The target is a DUF3368 domain-containing protein from Euryarchaeota.

Target sequence: MVLVDNTVLSNFAKVGRVDLLSKAFEKLFVTEQVKEEFEFGVKRGVLPALPRNFEILRLEEYELDIYNSLRTNLGKGEASCLAIAKNRKIPLLTDDFDARKVANILGVPVSGTVGVLARCVEKNLISKDEGNQILKEMIAKGFYSPISDLDEIL

Starting minibinder sequence: MSKKERYEEFQKRLSELKEKFNKRVEKIKKKSKKKSKKDVEEIEYKLQFIRDYFSFKDYFRANEDIDEETFKRYLERYEILVFRILKQ

Structure prediction before any mutation:
């Protein structure tokens, strides 16, 4: 089971491959705040509609102190993900560098778009050539990738 | 070895590699007076990505039965990626 923030979700949505997130992991969660952020992109016409198979998590009362502390430096989506991920011991998918740094401080396992693509190739859900084509398309659409070829990590 | 012993051995080796990696990065930072702030930041970005990638895989590996050969290949791949980044 993993939490997904808007950075990763939008990268897959922009290339029409949100299906790979669902295939790579048994259970996927987004927070209410992430859903709101994604749907704002849908309303502005820059993202396709979110598939209905994502389970939506809500902040619990005992998660609000961490959430509010994180909000001083992070957006609603990142802060909600990190608060829930920390408290419920759920790994997080984000491409936001600041959110990844906080995840490491909090002891939350963290990965992102490239890690999901690599996992899909390792699980034989797509070929490495298909994975590299998807990565290239994501970069062309604005994803700032740490690598340009999955061979660098596979 | 039991699953628990293989997991603990992997965690120990990964921790040792992370420590060597961090020491190497600090040496590069000290000797990189010629490199721009942007160049150092790009190196740190890639290194953080590699650390996160393997820590995340290790989280999921702990719930799977991983044989000794797969475990060794995983560590070897991590070492290779670290060396590539440090050679830049």
């Amino acid at each position: 089971m993993v939490l997904v923030d808007n950075t990763v979700l939008s990268n897959f949505a922009k290339v029409g491959r949100v299906d790979l997130l669902s295939k790579a992991f048994e259970k996927l969660f987004v927070t209410e705040q992430v859903k709101e952020e994604f749907e704002f992109g849908v309303k502005r016409g820059v993202l396709p509609a979110l598939p209905r198979n994502f389970e939506i998590l809500r902040l619990e009362e005992y998660e609000l102190d961490i959430y509010n502390s994180l909000r001083t430096n992070l957006g609603k989506g990142e802060a909600s993900c990190l608060a829930i991920a920390k408290n419920r011991k759920i790994p997080l998918l984000t491409d936001d560098f600041d959110a990844r740094k906080v995840a490491n401080i909090l002891g939350v396992p963290v990965s992102g778009t490239v890690g999901v693509l690599a996992r899909c190739v390792e699980k034989n859900l797509i070929s490495k050539d298909e994975g590299n084509q998807i990565l290239k398309e994501m970069i062309a659409k604005g994803f700032y990738s740490p690598i340009s070829d999955l061979d660098e990590i596979l | 070895m039991s699953k628990k012993e293989r997991y603990e051995e992997f965690q120990k080796r990964l921790s040792e590699l992370k420590e060597k990696f961090n020491k190497r990065v600090e040496k590069i930072k000290k000797k990189s007076k010629k490199k721009s702030k942007k160049d150092v930041e790009e190196i740190e970005y890639k290194l953080q990505f590699i650390r996160d990638y393997f820590s995340f895989k290790d989280y999921f590996r702990a719930n799977e039965d991983i044989d000794e050969e797969t475990f060794k290949r995983y560590l070897e791949r991590y070492e290779i990626l670290v060396f590539r980044i440090l050679k830049q």

Every structure and binding effect described here is computed, not measured.

Round 1 makes Y59F and F60W in helix 2 of the starting binder, where Y59 rests on target P91 and P109, and F60 on target F25 and P91. We'd expect this variant to bind on par with the template, meaning the best design so far, which stays as it is. Both new rings keep the same partners, suggesting that this nonpolar patch needs no hydroxyl and has room for a larger ring.

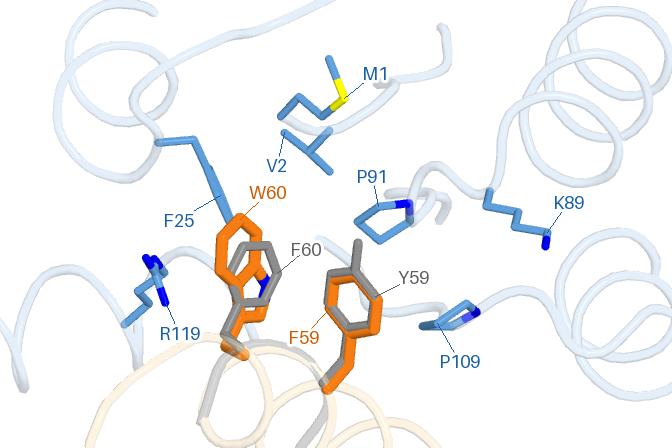
Y59F and F60W near target F25, P91 and P109, with old side chains gray, new ones orange and target residues blue. In every panel, a dashed line is a polar contact in that particular model; the discussion ignores those that don't recur across predictions.

Round 2 combines Y45F, Q48F and F56T. Binder Y45 lies against target F97, Y144 and P146 and hydrogen-bonds to the Y144 backbone, while binder Q48 also meets F97. Binder F56 nestles among target V2, F25, P91, L93 and P109 to S111. This form is predicted to perform worse than the template. It cannot be placed reliably on the target, though a small, polar threonine would plausibly underfill the hydrophobic pocket.

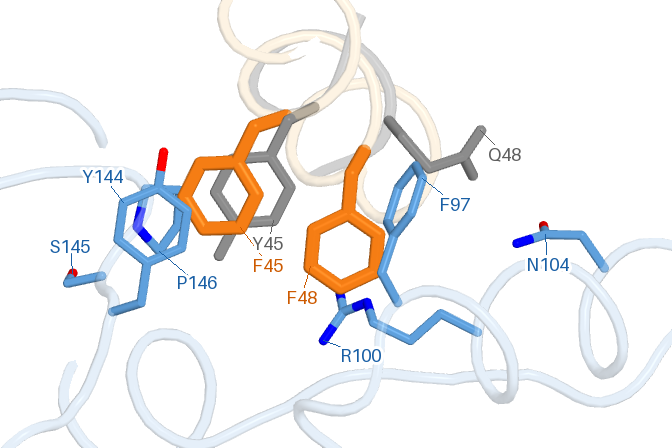
Y45F and Q48F laid onto the template's pose, near target F97, Y144 and P146.

Round 3 tries S36E, Q48V and D52S in helix 2. Binder S36 has no lasting target contact, Q48 touches target F97, and D52 forms a salt bridge with target R100, hydrogen-bonds to N104 and touches V110. Affinity is estimated to be lower than the template's. No dependable pose emerges, so the loss cannot be traced to any one substitution.

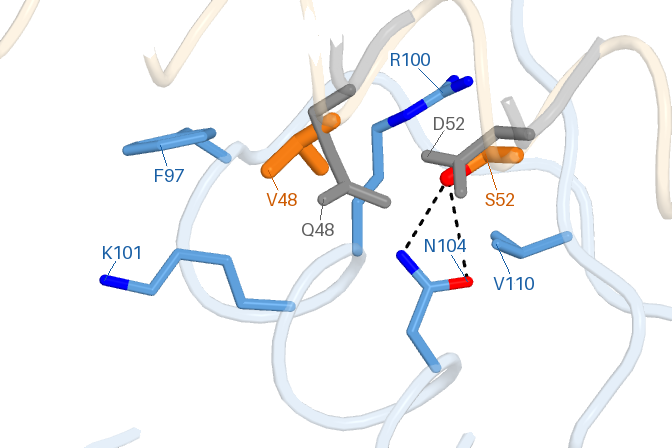
D52S and Q48V near target F97, R100 and N104.

Round 4 pairs D52E, lengthening the acid that faces target R100, with Y53L. Binder Y53 covers target G115, A118 and I153 and hydrogen-bonds to E122. Predicted binding is about unchanged, and the template stays. E52 keeps the salt bridge and hydrogen bond, while L53 reaches only target I153. Binder Y45 loses its backbone hydrogen bond and Q48 leaves target F97. These losses appear tolerable, unless the longer acid offsets them.

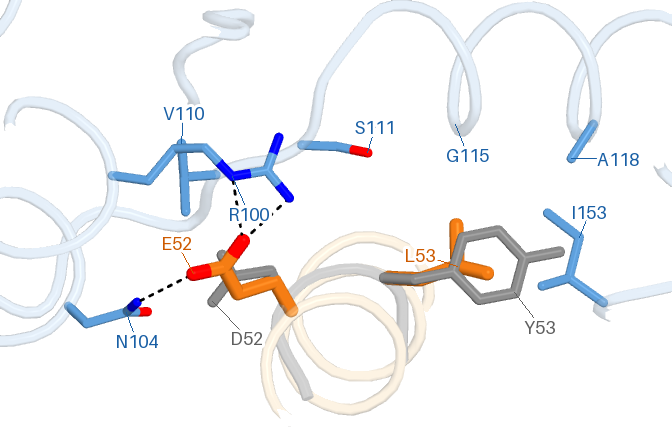
D52E and Y53L near target R100, N104, A118 and I153.

Round 5 makes F56Y alone, adding a hydroxyl to the ring in the pocket around target L93. We'd expect binding to match that of the template, which is retained. Y56 holds target P91, L93 and P109 to S111 but gives up V2 and F25. An aromatic ring in the main part of the pocket seems sufficient.

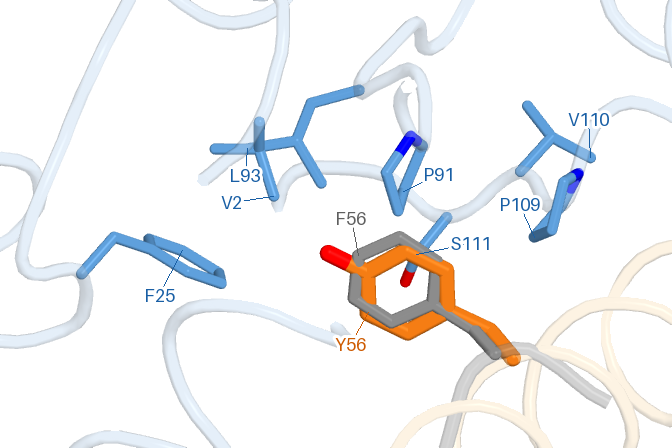
F56Y among target V2, F25, P91, L93 and P109.

Round 6 joins D52E, opposite target R100 and N104, to F56I in that same pocket. Against the target, this form is predicted to perform far worse than the template. Its pose is too uncertain to read contacts from. Since D52E is tolerated in round 4, suspicion falls on isoleucine, whose branched shape may substitute poorly for a flat ring.

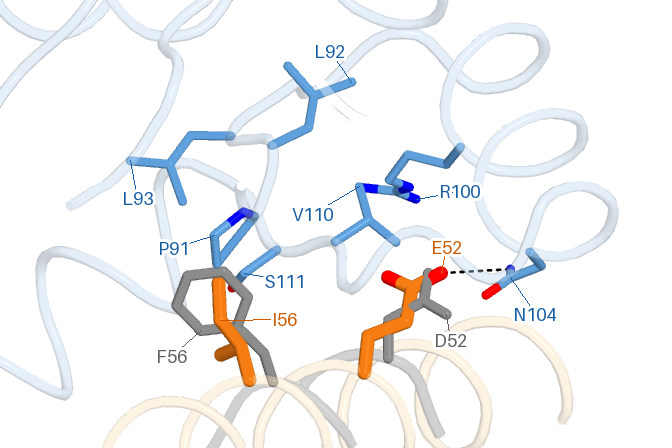
F56I and D52E near target P91, L93, R100 and N104.

Round 7 introduces Y45R and R51Y in helix 2. Binder Y45 contacts target F97, Y144 and P146, whereas R51 has no regular partner. The variant's estimated affinity is higher than the template's, so it becomes the new template. R45 keeps only target F97, and Y51 grazes target N104. Arginine can stack favorably on an aromatic ring, but these sparse contacts do not show which substitution helps.

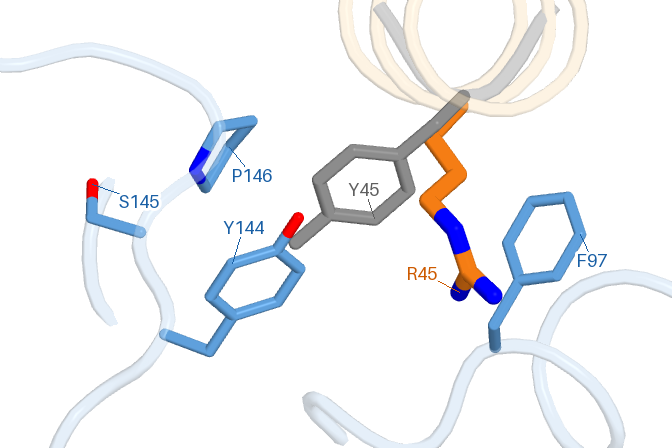
Y45R near target F97, Y144 and P146.

Round 8 reverses a helix 2 charge with K46E, where the lysine just brushes target P146. Relative to the template, predicted binding deteriorates. E46 makes no stable target contact, and binder D52 packs less closely against target R100. One possibility is that an acid is unwelcome near the target's acidic D151 and E152.

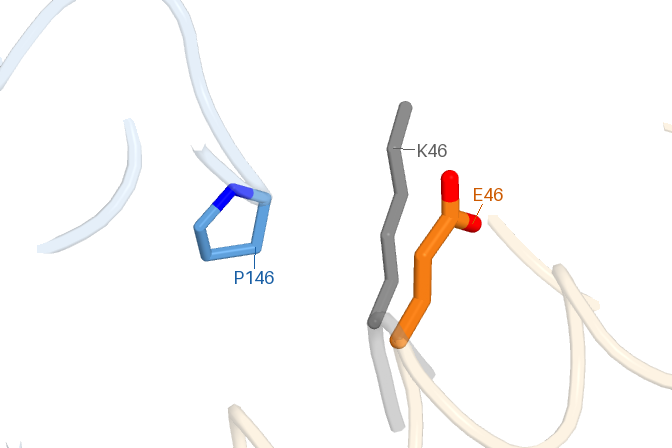
K46E beside target P146.

Round 9 tests Q48N and R77E. Binder Q48 now skims target F97 and N104, and R77, in helix 3, hydrogen-bonds to the backbone of target D151 and L154. We'd expect binding comparable to the template's, and neither substitution is kept. Both new residues lose touch with the target, but binder R45 gains target Y144 and binder K46 forms a salt bridge with target E152, which may compensate.

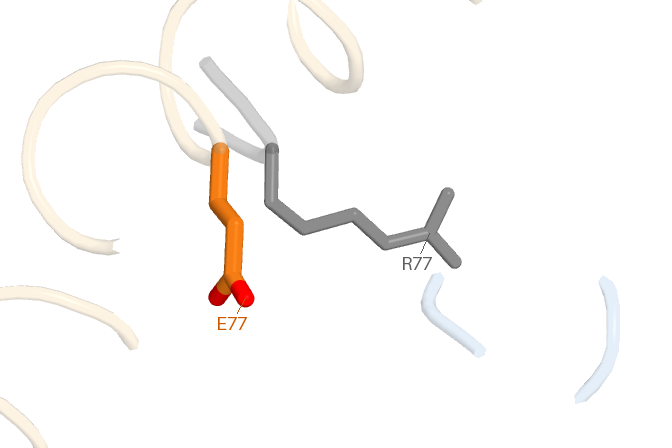
R77E with the old binder laid onto the new pose, and no target residue close enough to draw.

Round 10 brings together K18L, Y53I and Y59F. Binder K18, in helix 1, lightly touches target N104; Y53 spans target G115, A118, E122 and I153; and Y59 lies on target P91 and P109. This form is modelled as performing worse than the template. L18 is out of contact, I53 retains only target I153, and F59 keeps both prolines. Binder R77 gains packing against target L154, but F49 loses it against target I153 and D52 against target R100. Looser central packing may contribute, although round 4 tolerates a similar loss at position 53.

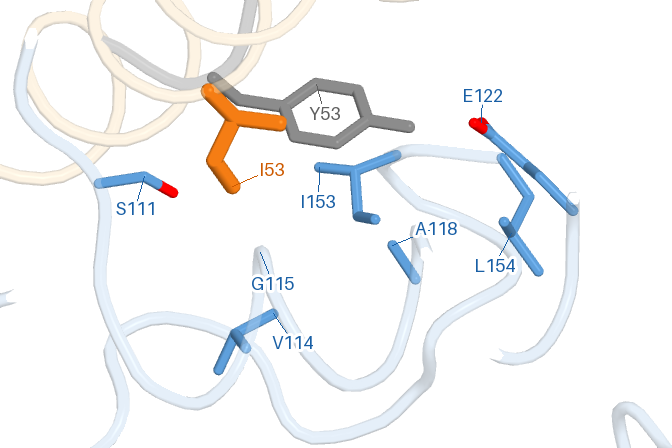
Y53I near target G115, A118, E122 and I153.

Round 11 makes F71L in helix 3, at a residue with no sustained target contact. Affinity is estimated to be far higher than the template's, and F71L is carried forward. L71 does not engage the target either. Binder R45 picks up target Y144, while D52 and Y53 lose packing against target R100 and G115, respectively. The contacts do not explain so large a gain; the binder's helices may settle together differently.

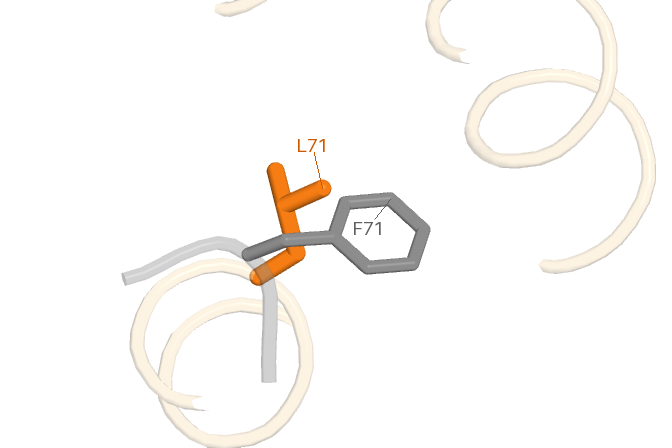
F71L, with no target residue within drawing range.

Round 12 applies D52S, F60M and V82A. Binder D52 engages target R100, N104 and V110, F60 now reaches target V2, F25, P91 and R119, and V82 in helix 3 is off the interface. Computed binding weakens relative to the template. S52 keeps only the hydrogen bond to target N104, M60 only target F25, and A82 stays out of contact. Binder F49 also loses target I147. Removing the broad ring at 60 is a plausible cause, though it is not tested alone.

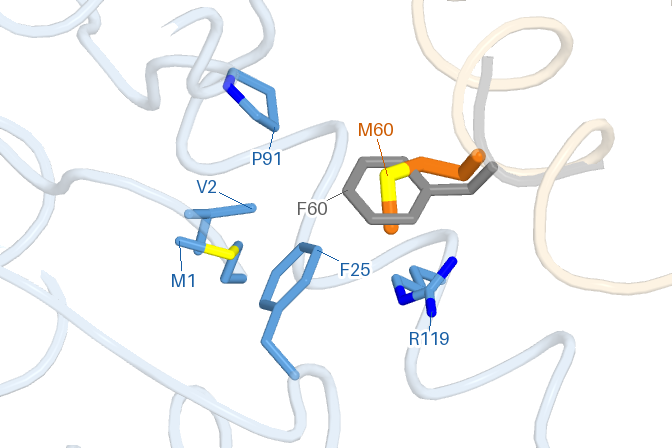
F60M near target V2, F25, P91 and R119.

Round 13 changes helix 2 with F49H, Y53D and K57R. Binder F49 sits against target V114, P146, I147 and I153, Y53 meets target A118, I153 and E122, and K57 pairs with E122 too. We'd expect binding to be far weaker than the template's. H49 now touches target R100 and P146, and D53 turns to bond with target R100 and S111. R57 keeps the salt bridge and adds target A118 and the I153 backbone, while neighboring contacts rearrange. The new polar bonds probably cannot repay the lost cover over a hydrophobic surface.

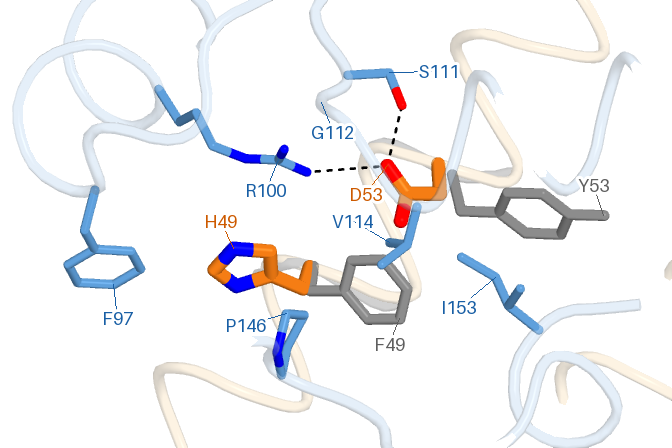
Y53D and F49H near target R100, S111, V114, P146 and I153.

Round 14 combines K18Y, Q48V and V82A. Binder K18 grazes target N104, Q48 leans on target F97, and V82 has no target partner. This form is predicted to perform better than the template and replaces it. V48 touches both target F97 and R100, Y18 and A82 make no lasting contact, and binder L81 leaves target I153. Valine may suit the ring and the arginine's nonpolar stem, but Q48V also appears in the weaker round 3 variant, so credit belongs to the set.

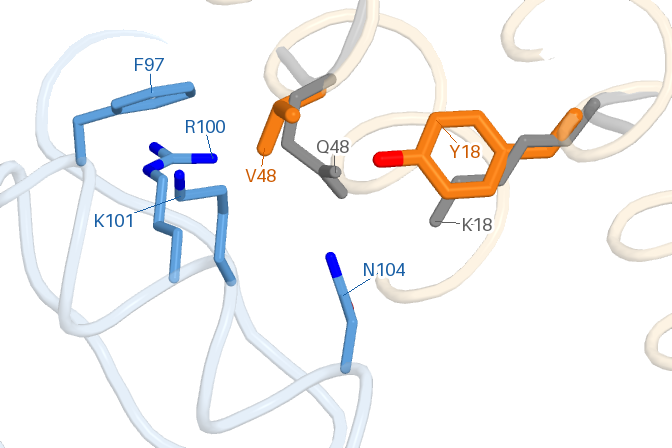
Q48V and K18Y with target F97, R100, K101 and N104.

Round 15 places K3E in helix 1, where the lysine has no persistent target contact. The variant's affinity is estimated to be lower than the template's. E3 is likewise unengaged. Binder E64 gains salt bridges to target R119 and K123, and R77 a hydrogen bond to the target D151 backbone, while binder F60 loses target V2 and R119. That trade may be unfavorable, but its link to position 3 is unclear.

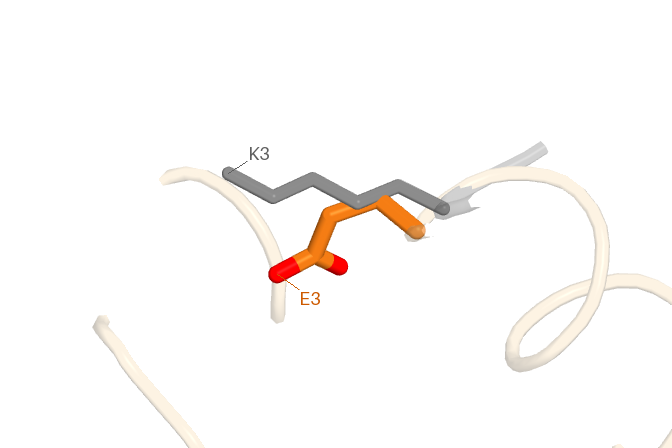
K3E, with no target residue near enough to show.

Round 16 makes N22M, at another helix 1 residue lacking a regular target partner. Relative to the template, modelled binding deteriorates. M22 stays off the interface, binder E44 gains target F97, and binder F60 loses target R119. These small shifts offer no clear explanation.

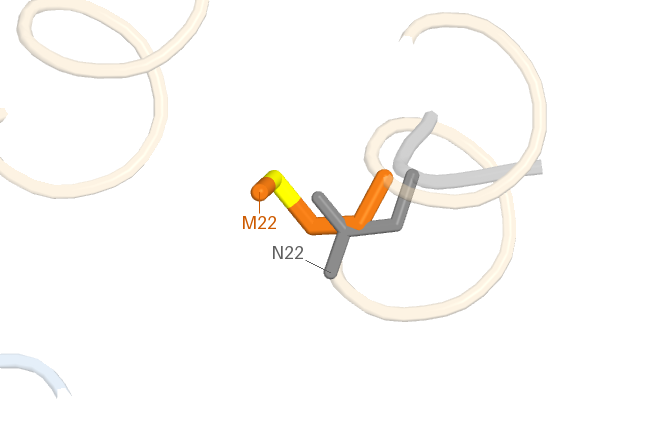
N22M, with no target residue close enough to appear.

Round 17 pairs D52S with D65N. Binder D52 contacts target R100, N104 and V110, while D65 sits in a loop without steady contact. We'd expect binding on par with that of the template, which remains in place. S52 loses the salt bridge but keeps target N104 and V110, N65 stays unengaged, and binder V48 gains target K101. The bridge thus seems dispensable here, which cautions against blaming D52S alone for rounds 3 and 12.

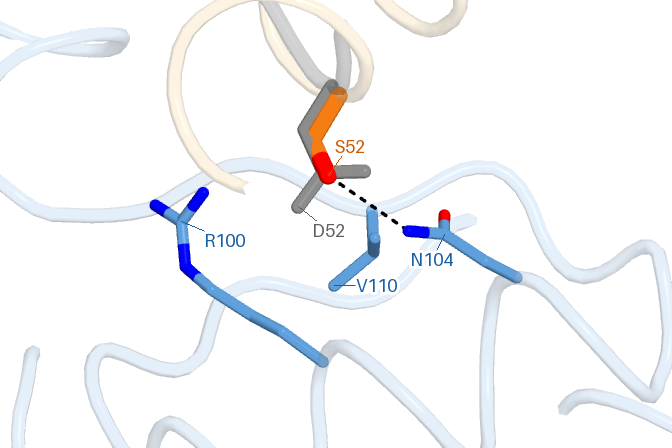
D52S near target R100, N104 and V110.

The best design overall comes from round 14. It carries K18Y, Y45R, Q48V, R51Y, F71L and V82A, has a confidently modelled interface, and is predicted to bind far better than the starting binder.

Final sequence: MSKKERYEEFQKRLSELYEKFNKRVEKIKKKSKKKSKKDVEEIERKLVFIYDYFSFKDYFRANEDIDEETLKRYLERYEILAFRILKQ

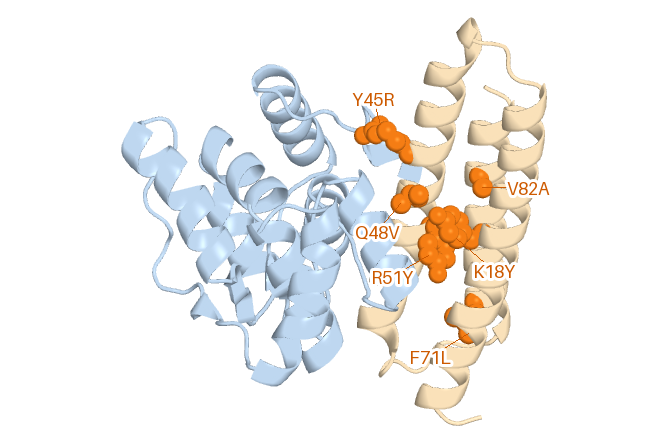
The final complex, with the target pale blue, the binder pale orange and side chains that differ from the start as orange spheres.

The predictions favor a binder whose helix 2 lays large nonpolar side chains along the target. Position 56 suits F or Y in the pocket around target L93, and 60 suits F or W against target F25. Position 59 takes Y or F over target P91 and P109. Binder F49 and Y53 cover the surface around target V114, A118 and I153, with leucine tolerated at 53 in one combination.

Around this core, the favored design sets R45 and V48 on target F97, Y51 on target N104, and K57 opposite target E122. Position 52 can take D, E or S in some backgrounds, each hydrogen-bonding to target N104. Away from the interface, the predictions strongly prefer leucine to phenylalanine at 71.

They disfavor K3E, N22M and K46E individually, along with combinations that remove the ring at 56 or 60, put isoleucine at 53, or make 49 and 53 polar. Extra salt bridges gained at the expense of hydrophobic packing bring no predicted benefit in these designs.